Binding a small designed protein to the thiolase subunit DitF

The target was the putative small subunit of thiolase DitF from Halococcus.

Target sequence: MRGTTREEIFPLPEKGIDTAPFWEACNRHELVVQQCADCGALRHPPTPVCPDCRSYEVDWADVPGTGEIYTYTTTHYAASPAHEDHTPYNVSIVLLDGTEDIRLITQVVDIDPESVEIGMPVEVVWEDVNEDTTVPLFRPS

Starting binder sequence: RSLRELVREALERAEPPDEEGRVLRFPAPADPDAEDEEGPEMEMEFHSRNPEEAADDLYEIFRYIYGHYF

This is the structural model for those sequences.
Amino acid sequence: MRGTTREEIFPLPEKGIDTAPFWEACNRHELVVQQCADCGALRHPPTPVCPDCRSYEVDWADVPGTGEIYTYTTTHYAASPAHEDHTPYNVSIVLLDGTEDIRLITQVVDIDPESVEIGMPVEVVWEDVNEDTTVPLFRPS
Amino acid sequence: RSLRELVREALERAEPPDEEGRVLRFPAPADPDAEDEEGPEMEMEFHSRNPEEAADDLYEIFRYIYGHYF
């Protein structure tokens, strides 16, 4: 059972010069993170300068589409639970496998919200929001 | 007000965490045309892995909710 999707509630992501390769990869259903071309450190979200060595040389590394729930939330309007069908949504942080500390902010789908747990294994599910935008959501593995 | 200030205020007003996590309140993302007032109040059940990281985790979650993520 899928919960409320991101595009029903949230604005589309703002694509910029530093983030464009990430979103272009999402359109190919590929998950990438920045990698410093000088020191090799992985980082997310994208930034123009490596926080570890201050390099401006940016590369992009493919990462597995799997991870685990690091943090999760369920949100609704405070006034009335009777509107849960239109308002309840989750936002979760996923720690990506194969990385020390790369965390993605996303939504977990295909699960009863009460079943979400910290440490739960998840895998990417691609949501094609429109012809120009695909976002990574995650589901239980 | 900045997202960091919003995070701080939400955490200051929150009840202490319990077995169902921490309950926070914050304004819904603003309608671009509604310039004068905060949106209706939202309530969040926040399940943080590490209490020392809670503010940073919440900051990133608020970036997502308010459309400030990349």

All structures, and every verdict on whether a swap strengthened, weakened or maintained binding, came from computation rather than measurement.

The first design put phenylalanine in place of Met44, in the binder's second strand, and predicted binding was weaker. Methionine had rested on target Thr73. The ring lay against Thr75 instead, while binder Glu41 lost its backbone hydrogen bond to target Ala78, suggesting that a rigid side chain fitted less easily than a flexible one.

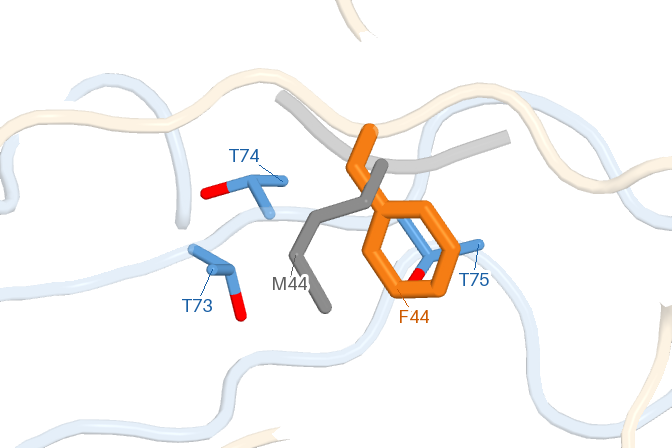
Phenylalanine in place of binder Met44 near target Thr73 and Thr75, with the old side chain gray, the new one orange and target residues blue. These views use one predicted model apiece and draw its polar contacts as dashes; a bond that most other predictions lack is treated as absent in the text.

Proline in place of the neighboring Glu43 was expected to reduce affinity. Glutamate had bonded to target His76 through both backbone and side chain, whereas proline only grazed the target. Lacking an amide hydrogen, proline probably interrupted the pairing between binder and target strands.

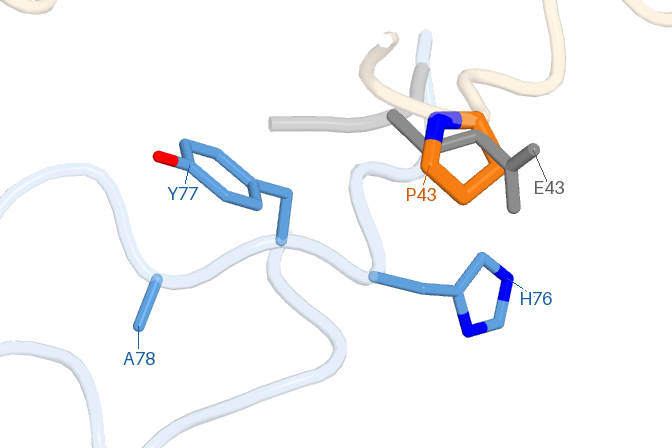
Proline in place of binder Glu43, with target His76, Tyr77 and Ala78.

Tryptophan in place of Glu43, together with glutamine in place of Glu45 on the same strand, left predicted binding about the same. Both kept their backbone bonds, to target His76 and Thr74 respectively. Tryptophan gave up the side-chain bond to His76 but still lay against it and Ala78.

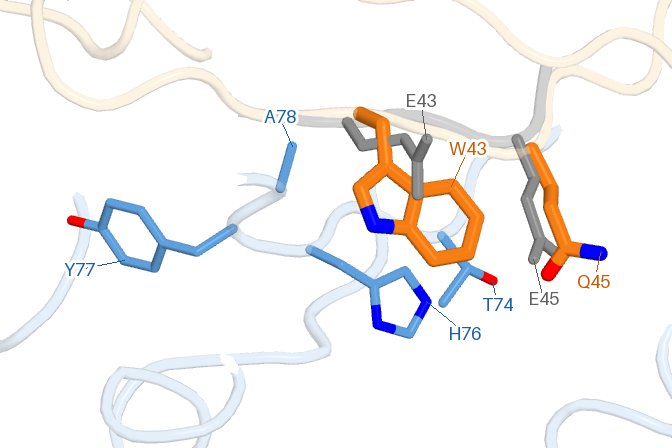
Tryptophan and glutamine in place of binder Glu43 and Glu45, with target Thr74, His76 and Ala78.

Tyrosine in place of Glu41, early in that strand, with leucine in place of the terminal Phe70, was neutral in the calculation. The backbone bond at position 41 moved from target Ala78 to Ala79. Phenylalanine had nestled among target residues including Thr19, Trp23, His44 and Pro45, where leucine found no lasting hold. A gain at one site may have masked a loss at the other.

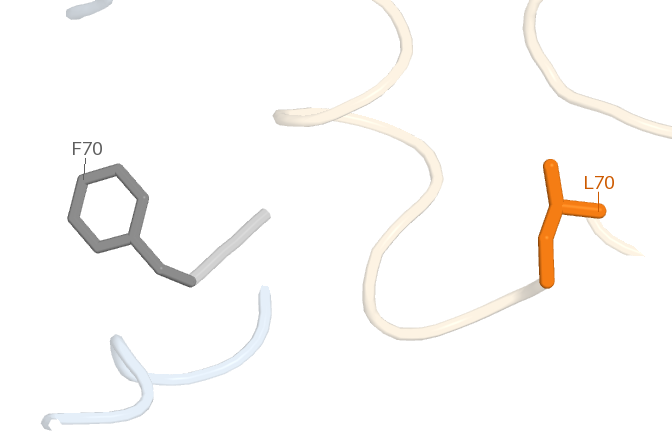
Leucine in place of binder Phe70, with the old binder superimposed on the new pose and no target residue near enough to show.

Isoleucine in place of Glu43 was expected to enhance affinity, and this design became the parent sequence. Isoleucine retained the backbone bond to target His76 and the packing against His76 and Ala78, losing the side-chain bond. Binder His47 also lost a hydrogen bond to target Tyr72. No added contact explained the gain, although isoleucine's branched side chain generally suits a strand.

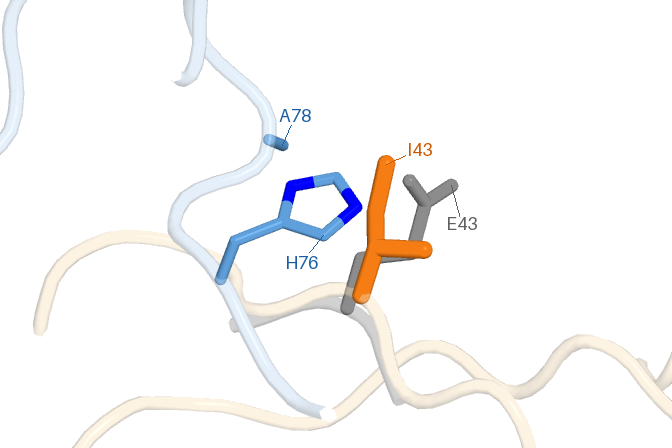
Isoleucine in place of binder Glu43, with target His76 and Ala78.

Tryptophan in place of Glu41, combined with leucine in place of Ser48 in the loop after the strand, made predicted binding stronger. Both swaps joined Ile43 in the parent sequence. The strand pairing shifted: Trp41 bonded to the backbone of target Ala79 rather than Ala78, and Ile43 gained a backbone bond to target Tyr77. Leucine, like serine, only brushed target Thr71 and Ile118. The new pairing may have helped, but neither swap could be credited alone.

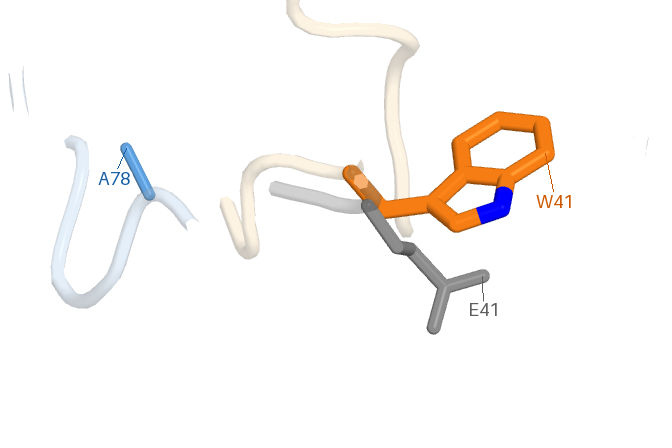
Tryptophan in place of binder Glu41, with target Ala78.

With isoleucine in place of Leu48 and phenylalanine in place of Tyr69, near the binder's end, predicted binding held steady. Position 48 remained marginal to the interface. Phe69 lost contact with target Arg6 but stayed against Pro13 and Trp23, so the ring seemed to matter more than the hydroxyl.

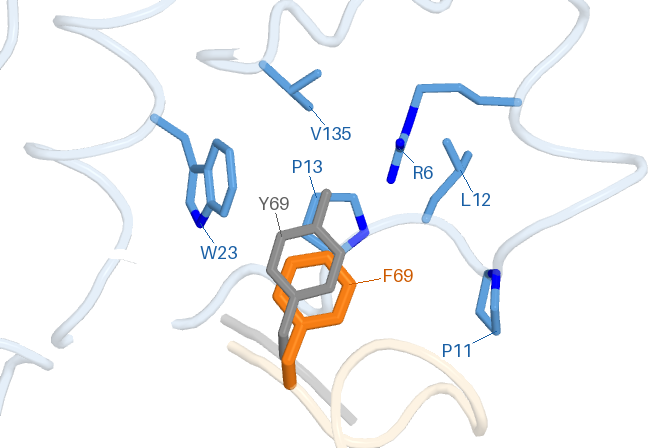
Phenylalanine in place of binder Tyr69, with target Arg6, Pro13 and Trp23.

Alanine in place of Phe26, in the binder's first strand, was expected to make little difference. Phe26 had touched target Thr75 in the starting design but had no persistent target contact in the parent sequence, and alanine had none either.

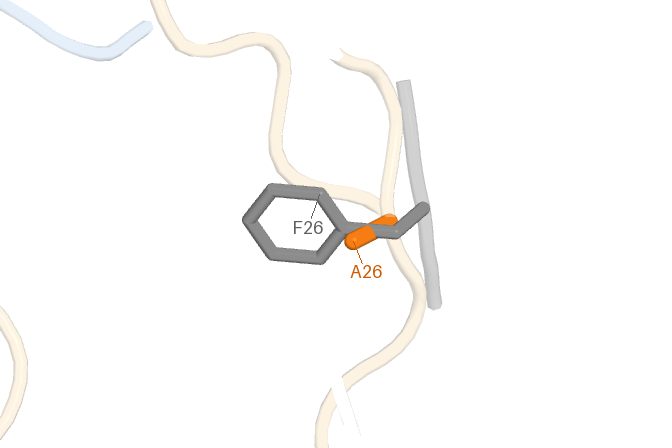
Alanine in place of binder Phe26, with no target residue near enough to show.

Glutamine in place of Glu45, this time alone, was disfavored by the calculation. The backbone bond to target Thr74 survived, but the hydrogen bond and packing with His76 disappeared, and the strand slipped back toward its earlier pairing. Glu45 had lacked those His76 contacts in the starting design, which may explain why the same swap had been tolerated alongside Trp43.

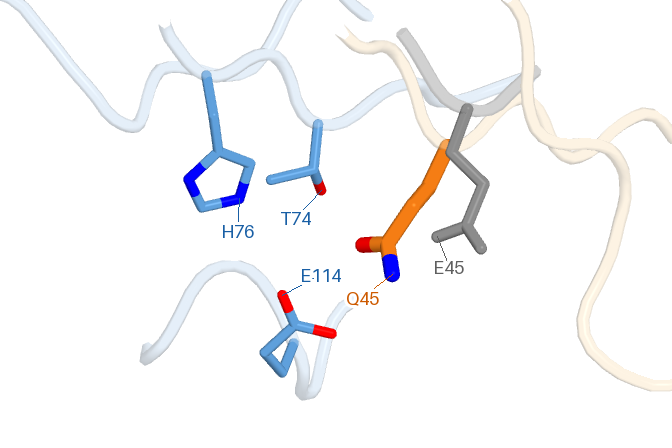
Glutamine in place of binder Glu45, with target Thr74 and His76.

Leucine in place of His47, at the end of the second strand, made predicted binding much weaker. Histidine had made backbone bonds to target Thr71 and Tyr72, while its ring lay against Tyr72 and hydrogen-bonded to it. Leucine offered neither a flat ring nor a polar group, but no reliable pose emerged to show what had gone missing.

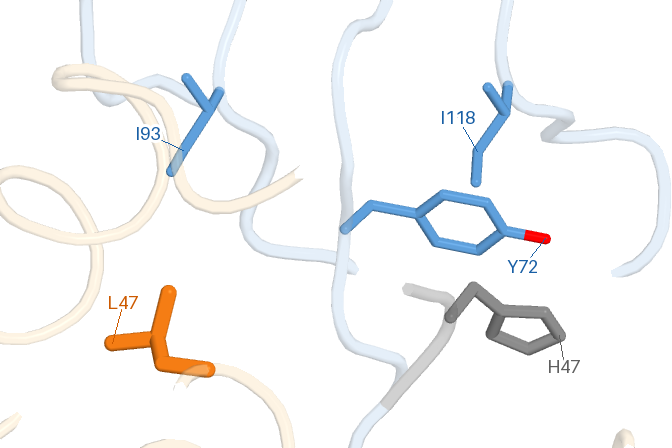
Leucine in place of binder His47, superimposed on the earlier design's pose, with target Tyr72, Ile93 and Ile118.

Tyrosine in place of Glu53, in the binder's second helix, roughly preserved predicted affinity. Glutamate's salt bridge to target Arg103 and hydrogen bond to Tyr70 were lost, and tyrosine made only glancing contact. Binder Asp57 picked up a bond to Tyr70, perhaps compensating.

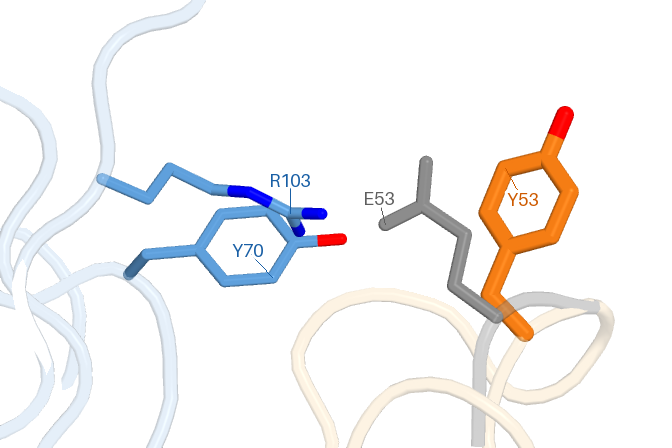
Tyrosine in place of binder Glu53, with target Tyr70 and Arg103.

Tyrosines in place of both Met44 and His47 were expected to hurt. Tyr44 still touched target Thr73 and Thr75. Tyr47 kept the backbone bonds and the packing on target Tyr72, but not the side-chain hydrogen bond, and the strand's far end reverted toward its earlier pairing. Either swap could have been responsible.

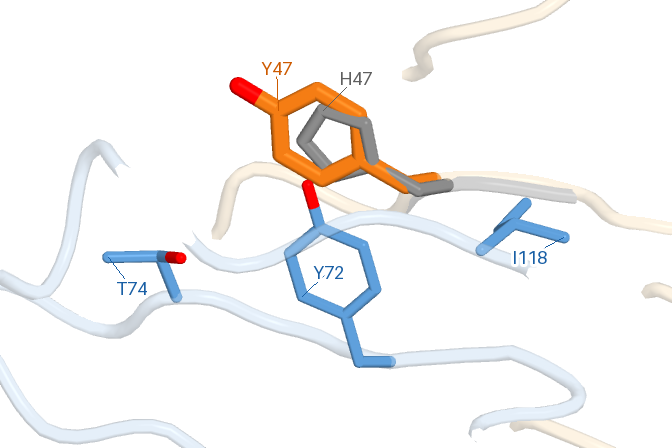
Tyrosine in place of binder His47, with target Tyr72, Thr74 and Ile118.

Glutamate in place of Asp57 and phenylalanine in place of Leu58, both in the second helix, were strongly disfavored by the calculation. Glu57 kept the salt bridge to target Arg103 and added a hydrogen bond to Thr71. Phe58 lost leucine's faint contact with target Thr73, and binder His47 and Ile61 each lost a contact nearby. These changes hardly explained so large a drop, though the extra bulk may have disturbed the helix's seating.

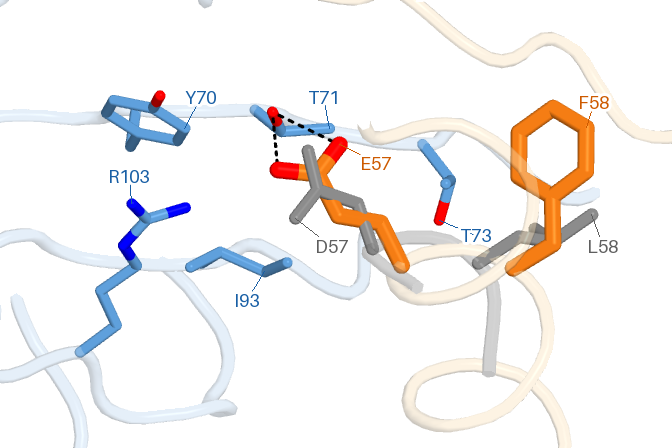
Glutamate and phenylalanine in place of binder Asp57 and Leu58, with target Thr71, Thr73, Ile93 and Arg103.

Predicted binding was weaker with tyrosine in place of Met44 and glutamine in place of Tyr64, farther along the helix. Tyr64 had hydrogen-bonded to target Arg6 and covered Phe10, Val91 and Ile105 through Gln107. Glutamine reached only Phe10 and Ile105, while Tyr44 lost contact with target Thr73. The reduced packing was a plausible cause, but the swaps' effects could not be separated.

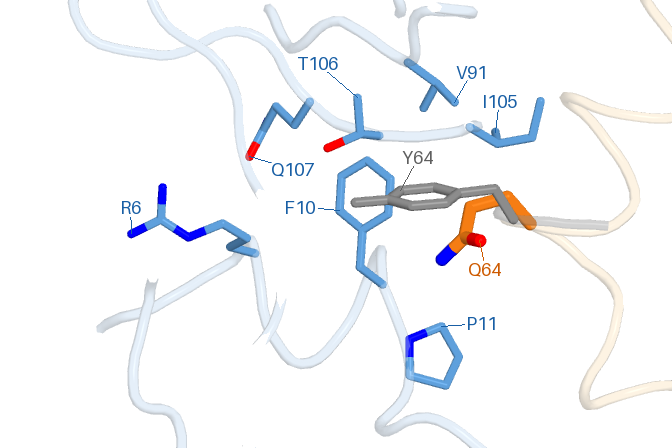
Glutamine in place of binder Tyr64, with target Arg6, Phe10, Val91 and Ile105.

Valine in place of Ile65, in the same helix, left predicted binding essentially unchanged. The shorter side chain made lighter contact with target Phe10 and Val91, suggesting that close packing there was dispensable.

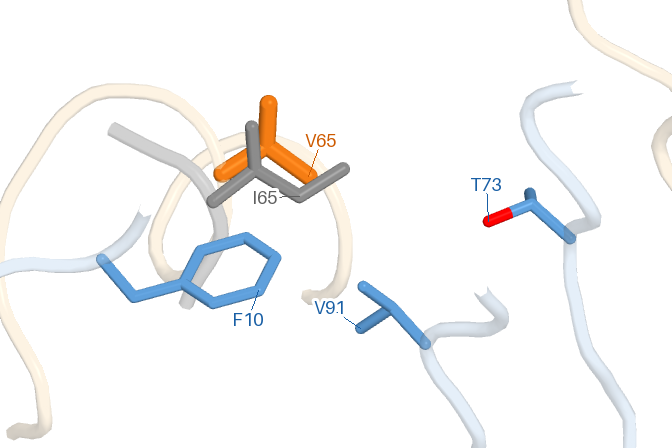
Valine in place of binder Ile65, with target Phe10 and Val91.

Lysine in place of His47 was expected to reduce affinity sharply. It kept the backbone bond to target Tyr72 but lost the one to Thr71, and its side chain left Tyr72 for Ile118 and the backbone of Val116. Together with the leucine design, this suggested that position 47 depended on a ring lying against Tyr72.

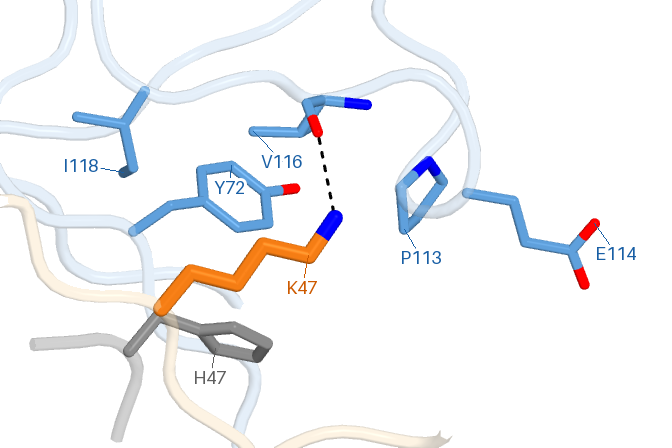
Lysine in place of binder His47, with target Tyr72, Val116 and Ile118.

The best design overall carried Trp41, Ile43 and Leu48. It had a confidently modelled interface and stronger predicted binding than the starting binder.

Final binder sequence: RSLRELVREALERAEPPDEEGRVLRFPAPADPDAEDEEGPWMIMEFHLRNPEEAADDLYEIFRYIYGHYF

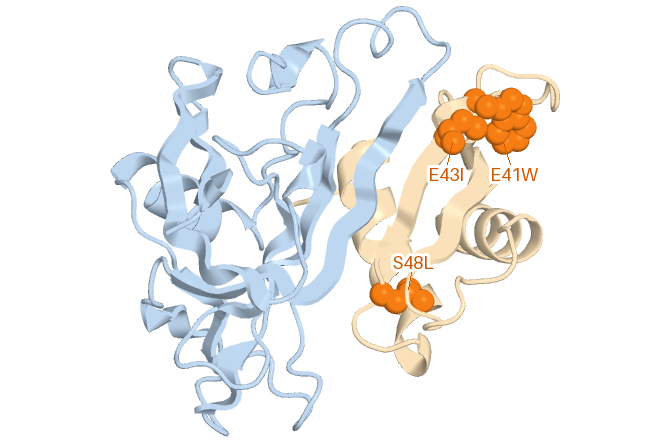
The final complex, with the target pale blue, the binder pale orange and the side chains changed from the start as orange spheres.

For this target, the predictions favored a binder strand, residues 41 to 47, paired backbone to backbone with the target stretch from Thr71 to Ala79. They preferred isoleucine at 43, flexible methionine at 44, glutamate at 45 to engage target His76 and, most clearly, histidine at 47 against target Tyr72. Trp41 and Leu48 were favored as a pair. On the helix, the results supported keeping Asp57 near target Arg103, Leu58 beside it and a broad aromatic at 64, though each was changed only in combination. Binder Arg49, bridging to target Glu68, and Ile61, against target Val91 and Ile93, also formed part of the modelled interface but went untested. Positions 26, 53, 65 and 69 tolerated the swaps tried. The calculations argued against proline at 43, aromatic rings at 44, the Glu57 and Phe58 pair, and leucine or lysine at 47.